Designing a nanobody against a Bacteroidota polymerase nucleotidyl transferase domain-containing protein

Target sequence: MDKSEALRISKGYLQRVRNSDLEFSEAWLFGSFAKGNQHDNSDIDLAIVLNSNTNHTFETEVKLMVIRKGEETIIEPHAFTKEEFDFRVPIVGQILKYGIKIEI

Starting nanobody, numbered sequentially along the chain: EVQLVESGGGLVQPGGSLRLSCAASGRTSSIKSMAWYRQAPGKGRELVAGINGDGGTYYADSVKGRFTISRDNAKNTLYLQMNSLRPEDTAVYYCAATIKNFYFLRLLTPEWFQYWGQGTLVTVSS

In silico complex, binder last:
């Protein structure tokens, strides 16, 4: 699986998330697929920045996992509030520098 | 803007106990999650235990049942009670903190933490 296939799978998943009652403003592919150093067992890492009126709770994280189906089960979703998506958190700095923003 | 200072490390015999403390100071109101990591000589940092903003606790399999993480929000202090210590628990123990809330153990990795203490050495040896 390459970056292009990871993006295709991610877009399908994010469209399903958008069709649910979970509102997000941004989504980013990050991790090994974004860097191009993935292997056969690599997860697809997605950062999902929630809208201001959407709470980041345990139920939010569970819903993002349960929505996955088929080939999407290799997606590792990571929910963020806008406040949590702060470049001073080291992984967010990496996402903003090396990640791929996904338009849908 | 947040400083973390660990204490309570030392030399202890196998089967013994230690309690680590991490005092947080500065702009601590933004901190959601805190964790203990450890690093043995020649190895990378590994998660020991974490506590999230909702009070949920998480433990590495190697310490489950022996270690207890707790947090005193009034004192801005994180604790690690370490019982039934083994030689393989020998490491420098680090306190870490982040503004990010977490709900799954596998997501508690070092790149999510923006504040780190200087570490306290724990040696388990006869």
């Amino acid at each position: 699986m390459d970056k292009s296939e990871a993006l295709r799978i991610s877009k399908g998943y994010l469209q399903r998330v958008r069709n649910s009652d979970l509102e997000f403003s941004e989504a980013w592919l990050f991790g090994s697929f974004a860097k191009g150093n993935q292997h056969d067992n690599s997860d697809i890492d997605l950062a999902i920045v929630l809208n201001s009126n959407t709470n980041h709770t345990f139920e939010t994280e569970v819903k993002l996992m349960v929505i996955r189906k088929g080939e999407e089960t290799i997606i590792e979703p990571h929910a963020f509030t806008k406040e949590e998506f702060d470049f001073r958190v080291p992984i967010v700095g990496q996402i903003l520098k090396y990640g791929i923003k996904i338009e849908i | 803007e947040v400083q973390l200072v660990e204490s309570g490390g030392g030399l202890v015999q196998p089967g013994g106990s230690l309690r680590l403390s991490c005092a947080a100071s500065g702009r601590t109101s933004s901190i959601k999650s805190m964790a203990w990591y450890r690093q043995a000589p020649g190895k990378g940092r590994e998660l020991v235990a974490g506590i999230n903003g909702d009070g949920g606790t998480y433990y590495a399999d190697s310490v489950k049942g022996r270690f207890t993480i707790s947090r005193d929000n009034a004192k801005n202090t994180l604790y690690l009670q370490m019982n039934s210590l083994r030689p393989e628990d020998t490491a420098v123990y680090y306190c870490a903190a982040t503004i990010k809330n977490f709900y799954f153990l596998r997501l508690l990795t070092p790149e999510w933490f923006q504040y780190w203490g200087q570490g306290t050495l724990v040696t388990v040896s006869s």

All structures and outcomes here are computed predictions, and none has been measured.

1. What does I99S/Y103L do to the starting nanobody, the first reference? Computed binding goes down sharply. In the binder's CDR3 loop, I99 lies against target E84, D86 and V89, while Y103 hydrogen-bonds to the backbone of target H56 and touches nearby T57, F58 and E61. The variant cannot be placed reliably, so lost packing is only a plausible cause.

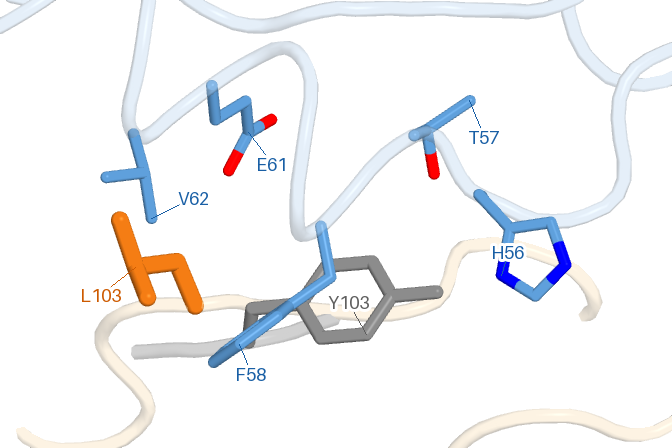
Y103L near target H56, T57, F58 and E61, with the old side chain gray, the new one orange and target residues blue. Only one of the repeated predictions is pictured each time, with dashes for its possible hydrogen bonds; only those that persist from model to model count as bonds in the text.

2. Does shortening an acidic side chain with E111D matter? Predicted binding is improved, and this variant becomes the reference. Both residues rest against target I91, in a helix, and form a backbone-to-backbone hydrogen bond with it. These unchanged contacts do not explain the gain.

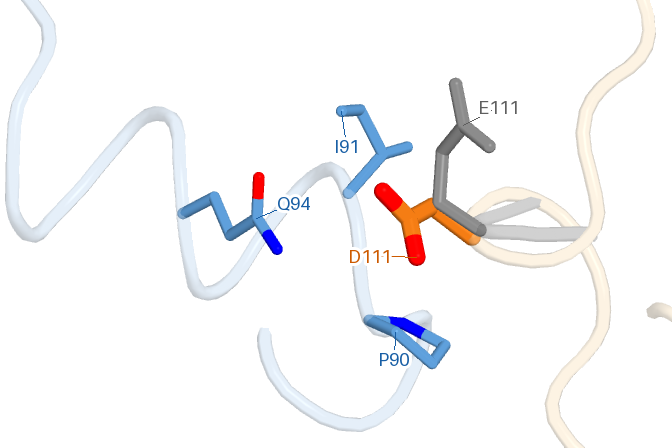
E111D beside target P90, I91 and Q94.

3. How does K100Y/N101D/L107R/Q114R fare? It scores above the reference, and all four mutations are carried forward. As the pose shifts, binder Y100 keeps lysine's contacts with target F80 and E84, adds V89, and hydrogen-bonds to the backbone of E84 instead of A79. Binder R114 gains a salt bridge to target D86, though it approaches the target's positive R88. Binder D101 loses a backbone hydrogen bond to target E84, and R107 loses leucine's contact with target H78. No single mutation can be credited from this comparison.

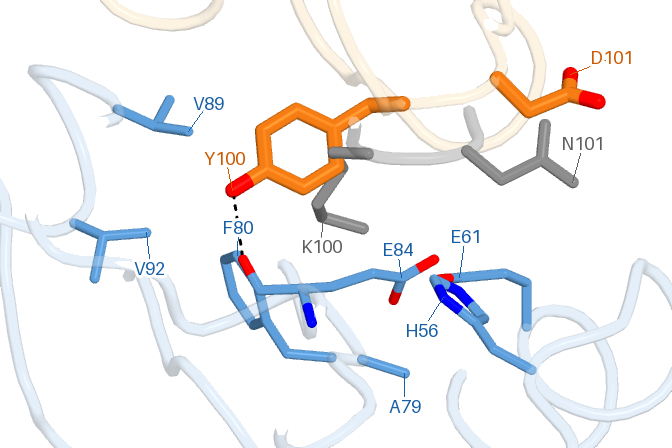
K100Y/N101D with target A79, F80, E84 and V89.

4. What follows from R106N/D111V/W112V/R114D? Predicted binding is greatly reduced, with no dependable pose. The mutations remove the arginines that pair with target E76 and D86, the aspartate now hydrogen-bonded to target Q94, and the tryptophan covering target H78, F80 and I91. Losing either the charge pairing or the nonpolar cover could contribute.

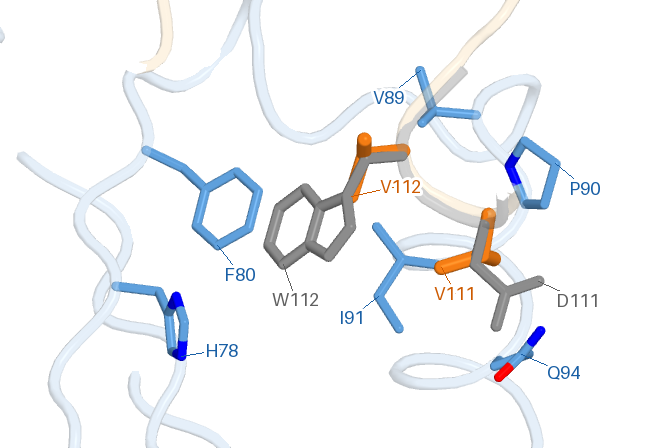
D111V/W112V laid onto the reference pose, near target H78, F80, I91 and Q94.

5. What happens when R107L restores the original leucine? Computed binding goes down, so R107 stays. Leucine regains contact with target H78, where arginine had no stable partner, while binder Y100 moves its hydrogen bond from target E84 to A79. The contacts give no clear reason for the loss, though a positive charge may suit a target surface bearing E61 and E76.

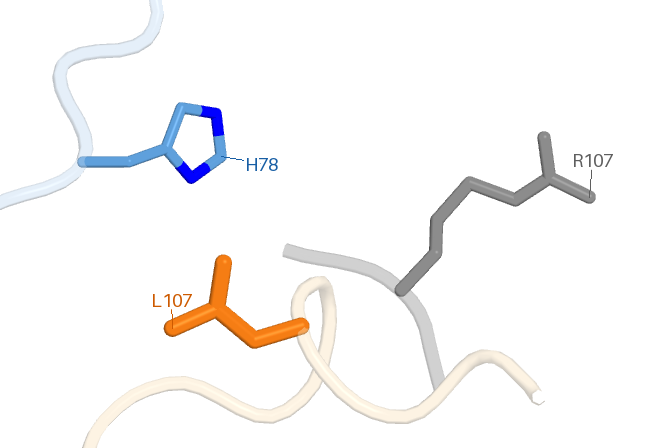
R107L beside target H78.

6. How does Y100L/F104Y/D111R/W112L compare with the reference? It scores far below, and its placement is uncertain. Binder Y100 and W112 both lean on target F80, and leucines probably cannot match the reach of their rings. However, the variant also reverses the charge beside target Q94 and adds a hydroxyl to the ring facing target F58, so the cause is unresolved.

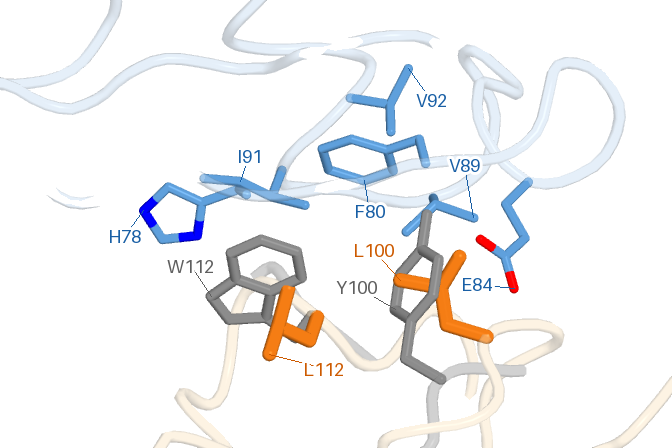
Y100L/W112L with target H78, F80, E84 and I91.

7. What is the effect of I99S/Y100R/F104Y/D111I? Computed binding goes down steeply. In a shifted pose, binder R100 forms a salt bridge with target E61, but S99 only grazes target E84 and Y104 loses phenylalanine's contacts with target H56, T57 and F58. Binder I111 touches target P90 and gives up the hydrogen bond to target Q94. The new charge pair apparently cannot offset the other changes.

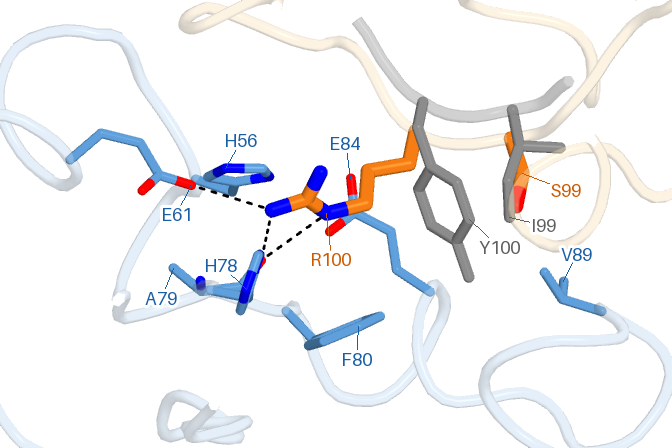
I99S/Y100R among target H56, E61, F80 and E84.

8. What comes of enlarging one side chain and removing another with Y100W/R114G? Predicted binding is about unchanged, and the reference is kept. Binder W100 retains target F80, E84 and V89, reaches H56 and hydrogen-bonds to the A79 backbone. Glycine gives up the salt bridge to target D86. Either that bridge is worth little so close to target R88, or tryptophan compensates for its loss.

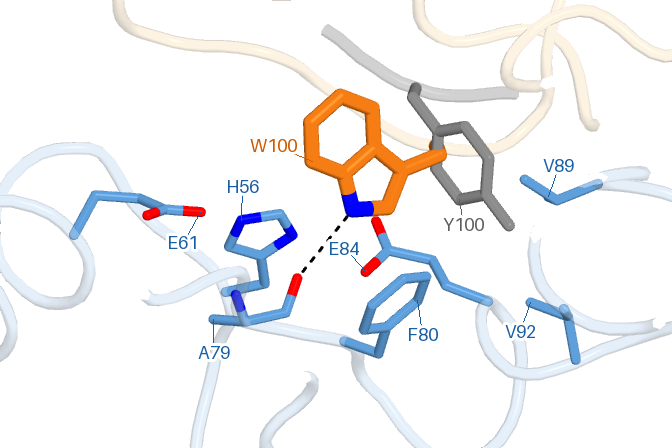
Y100W with target H56, A79, F80, E84 and V89.

9. Where does I99R/F104N/D111F/W112V land? It scores far below the reference and yields no trustworthy complex. The binder loses the F104 ring from target F58 and the W112 ring from target H78, F80 and I91, along with the aspartate facing target Q94. Less aromatic packing is a reasonable suspect, but the new contacts are unknown.

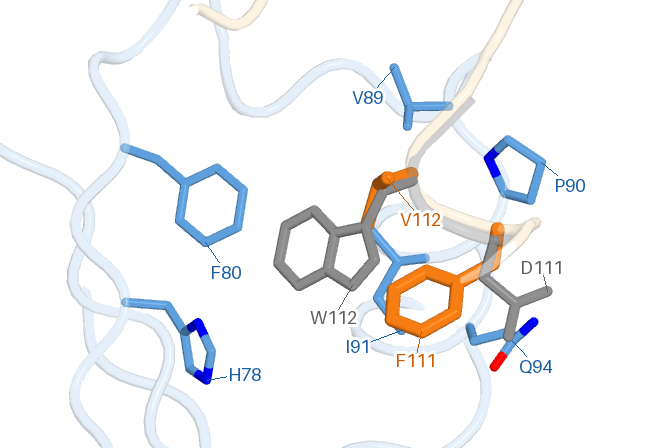
D111F/W112V laid onto the reference pose, near target H78, F80, I91 and Q94.

10. How does the interface respond to F104L/D111S/F113M/R114Q? Predicted binding is strongly reduced. The pose moves, and binder L104 meets target E76 instead of the patch around target F58. Binder S111 keeps the backbone bond to target I91 but lacks the bond to Q94, while binder Q114 cannot form the salt bridge with target D86. Binder position 113 only brushes target P90 before and after, which points tentatively to the other mutations.

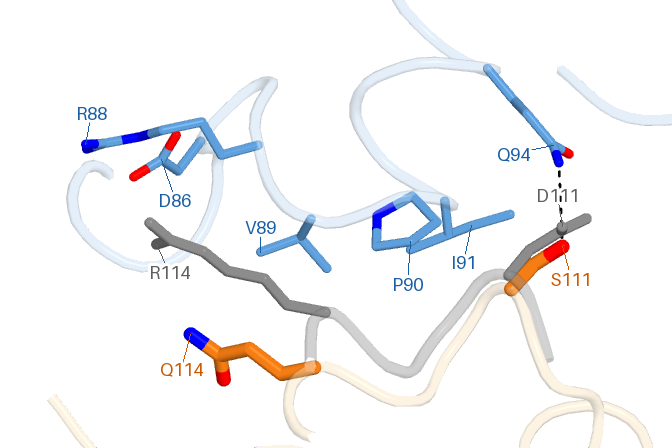
D111S/R114Q near target D86, V89, I91 and Q94.

11. What does D111F do on its own? Computed binding goes down by a wide margin. Phenylalanine preserves the backbone bond to target I91 and spreads over P90, I91 and Q94, but it cannot hydrogen-bond to Q94 through its side chain. Extra contact is therefore not enough here. The site appears to lie at the start of a target helix, where exposed backbone NH groups often favor a small, negative neighbor.

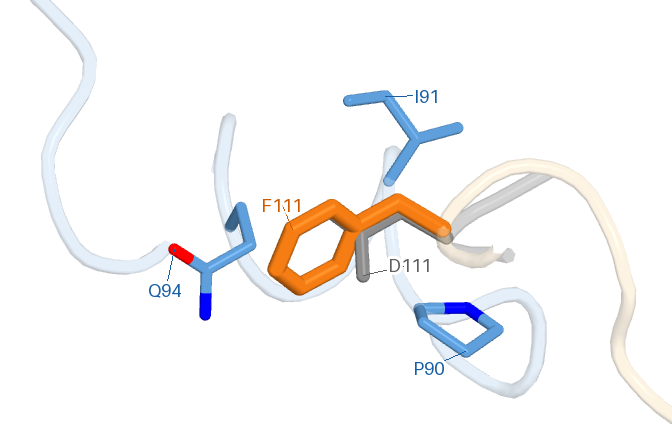
D111F beside target P90, I91 and Q94.

12. And what about F104N/D111W? This variant scores far below the reference. Binder W111 lies against target I91 and Q94 without aspartate's hydrogen bond to Q94, much as phenylalanine does. In the altered pose, binder N104 leaves the target's F58 patch to hydrogen-bond with target E76, and binder R106 loses its salt bridge there. Both mutations may carry a cost.

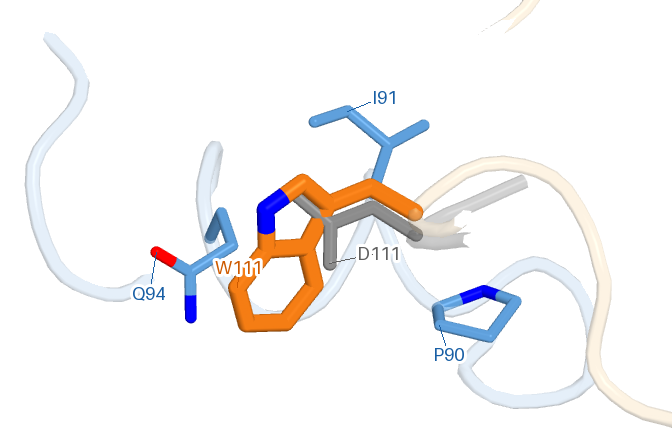
D111W with target P90, I91 and Q94.

13. What changes when Y100T keeps a hydroxyl but drops the ring? Predicted binding is reduced. Threonine still touches target F80 and E84, but loses V89 and the hydrogen bond to the E84 backbone. Elsewhere, binder R114 loses its salt bridge to target D86. The position seems to reward a side chain with tyrosine's length and breadth.

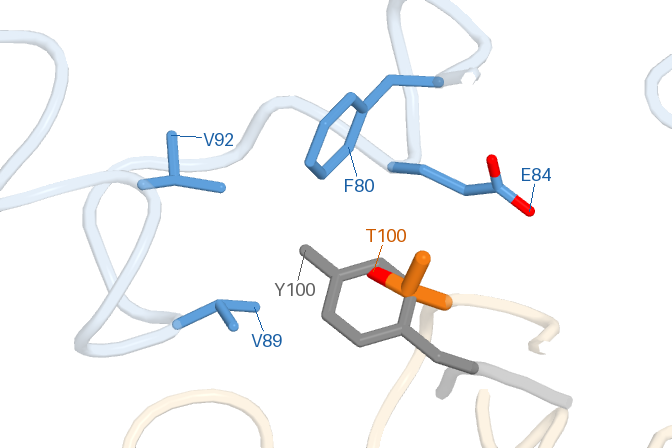
Y100T near target F80, E84 and V89.

14. What does I99D/F104L/F113M/R114Q produce? Computed binding goes down heavily. The pose shifts, binder D99 loses isoleucine's contact with target E84, and binder L104 finds no lasting partner where phenylalanine covered target H56, T57, F58 and E61. Binder Q114 retains only target V89. Aspartate may be repelled by target E84 and D86, and leucine may fit the F58 patch poorly, but neither effect is isolated.

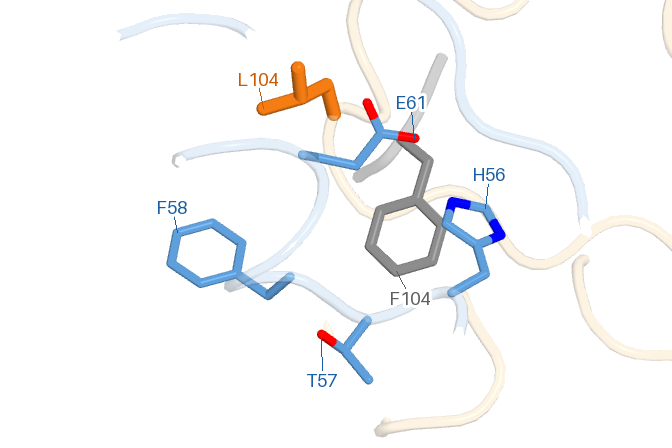
F104L with target H56, T57, F58 and E61.

15. How does the uncharged pair D111L/R114Y perform? It scores far below the reference. Binder L111 still sits on target I91, and Y114 on target R88 and V89, but the hydrogen bond to target Q94 and the salt bridge to target D86 disappear. Given the result for D111F alone, a nonpolar residue at binder position 111 is the likelier problem.

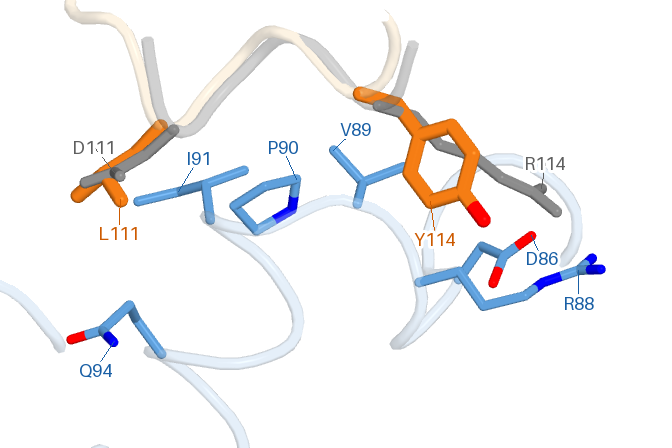
D111L/R114Y near target D86, R88, I91 and Q94.

16. What results from D101N/R114S? Computed binding goes up, and this variant becomes the reference. Binder N101 recovers its backbone hydrogen bond to target E84, while S114 trades the salt bridge with target D86 for a hydrogen bond to the target's R88 backbone. The pose adjusts, bringing binder I99 onto target R88 and V89, and Y100 onto target H56. Each mutation may relieve repulsion between like charges, near E84 and R88 respectively, though their shares cannot be separated.

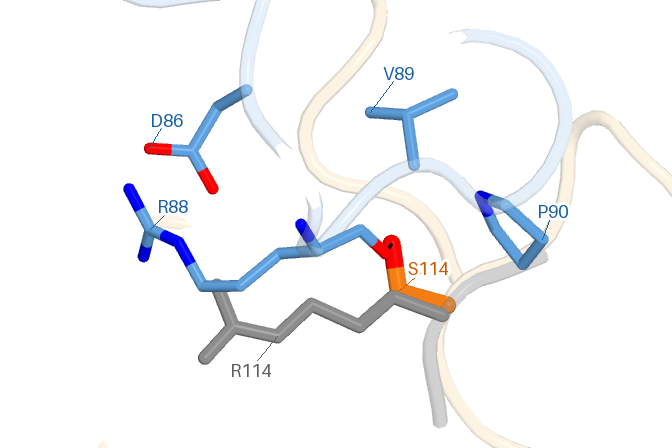
R114S beside target D86, R88, V89 and P90.

17. What does T98Y/I99K/Y100R/W112M do to this reference? Predicted binding is greatly reduced, and no reliable pose emerges. Binder T98 hardly reaches target V89, but the other replaced residues are well engaged. I99 lies against target R88, where lysine could be repelled. Y100 hydrogen-bonds to target E61 and A79, and W112 covers target F30, H78, F80 and I91. Disturbing any of these could account for the drop.

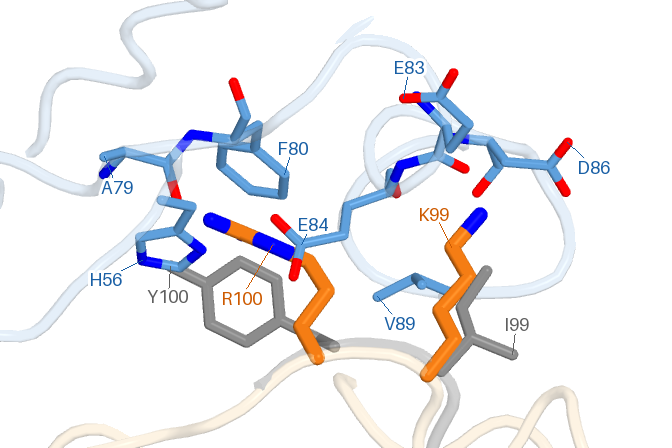
I99K/Y100R laid onto the reference pose, near target A79, F80, E84 and D86.

The best design is variant 16, which carries K100Y/L107R/E111D/Q114S relative to the starting nanobody and scores far above it, with a confidently predicted interface: EVQLVESGGGLVQPGGSLRLSCAASGRTSSIKSMAWYRQAPGKGRELVAGINGDGGTYYADSVKGRFTISRDNAKNTLYLQMNSLRPEDTAVYYCAATIYNFYFLRRLTPDWFSYWGQGTLVTVSS

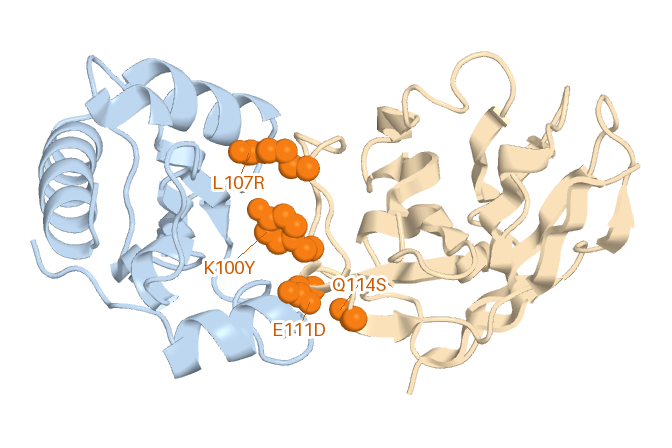
The whole final complex, with the target pale blue, the binder pale orange and side chains that differ from the start as orange spheres.

The predictions favor a CDR3 that lays aromatic rings on adjoining target patches. Binder Y100 and W112 cover the strand around target F80, with tyrosine also hydrogen-bonding to target E61 and the A79 backbone. Tyrosine is preferred to threonine at position 100, and tryptophan may also serve. Binder Y103 and F104 cover target F58 and E61, while I99 supplies nonpolar contact near target V89. Keeping I99, Y103, F104 and W112 looks prudent, although each is changed only alongside other mutations.

Around this core, the predictions favor aspartate at binder position 111, beside target I91, and arginine at 107, which pairs with target E76 in the final complex. Neutral, polar N101 and S114 are favored together near target E84 and R88. The changes to avoid are bulky nonpolar residues at 111, loss of the central rings and, more tentatively, charges placed beside like charges on the target.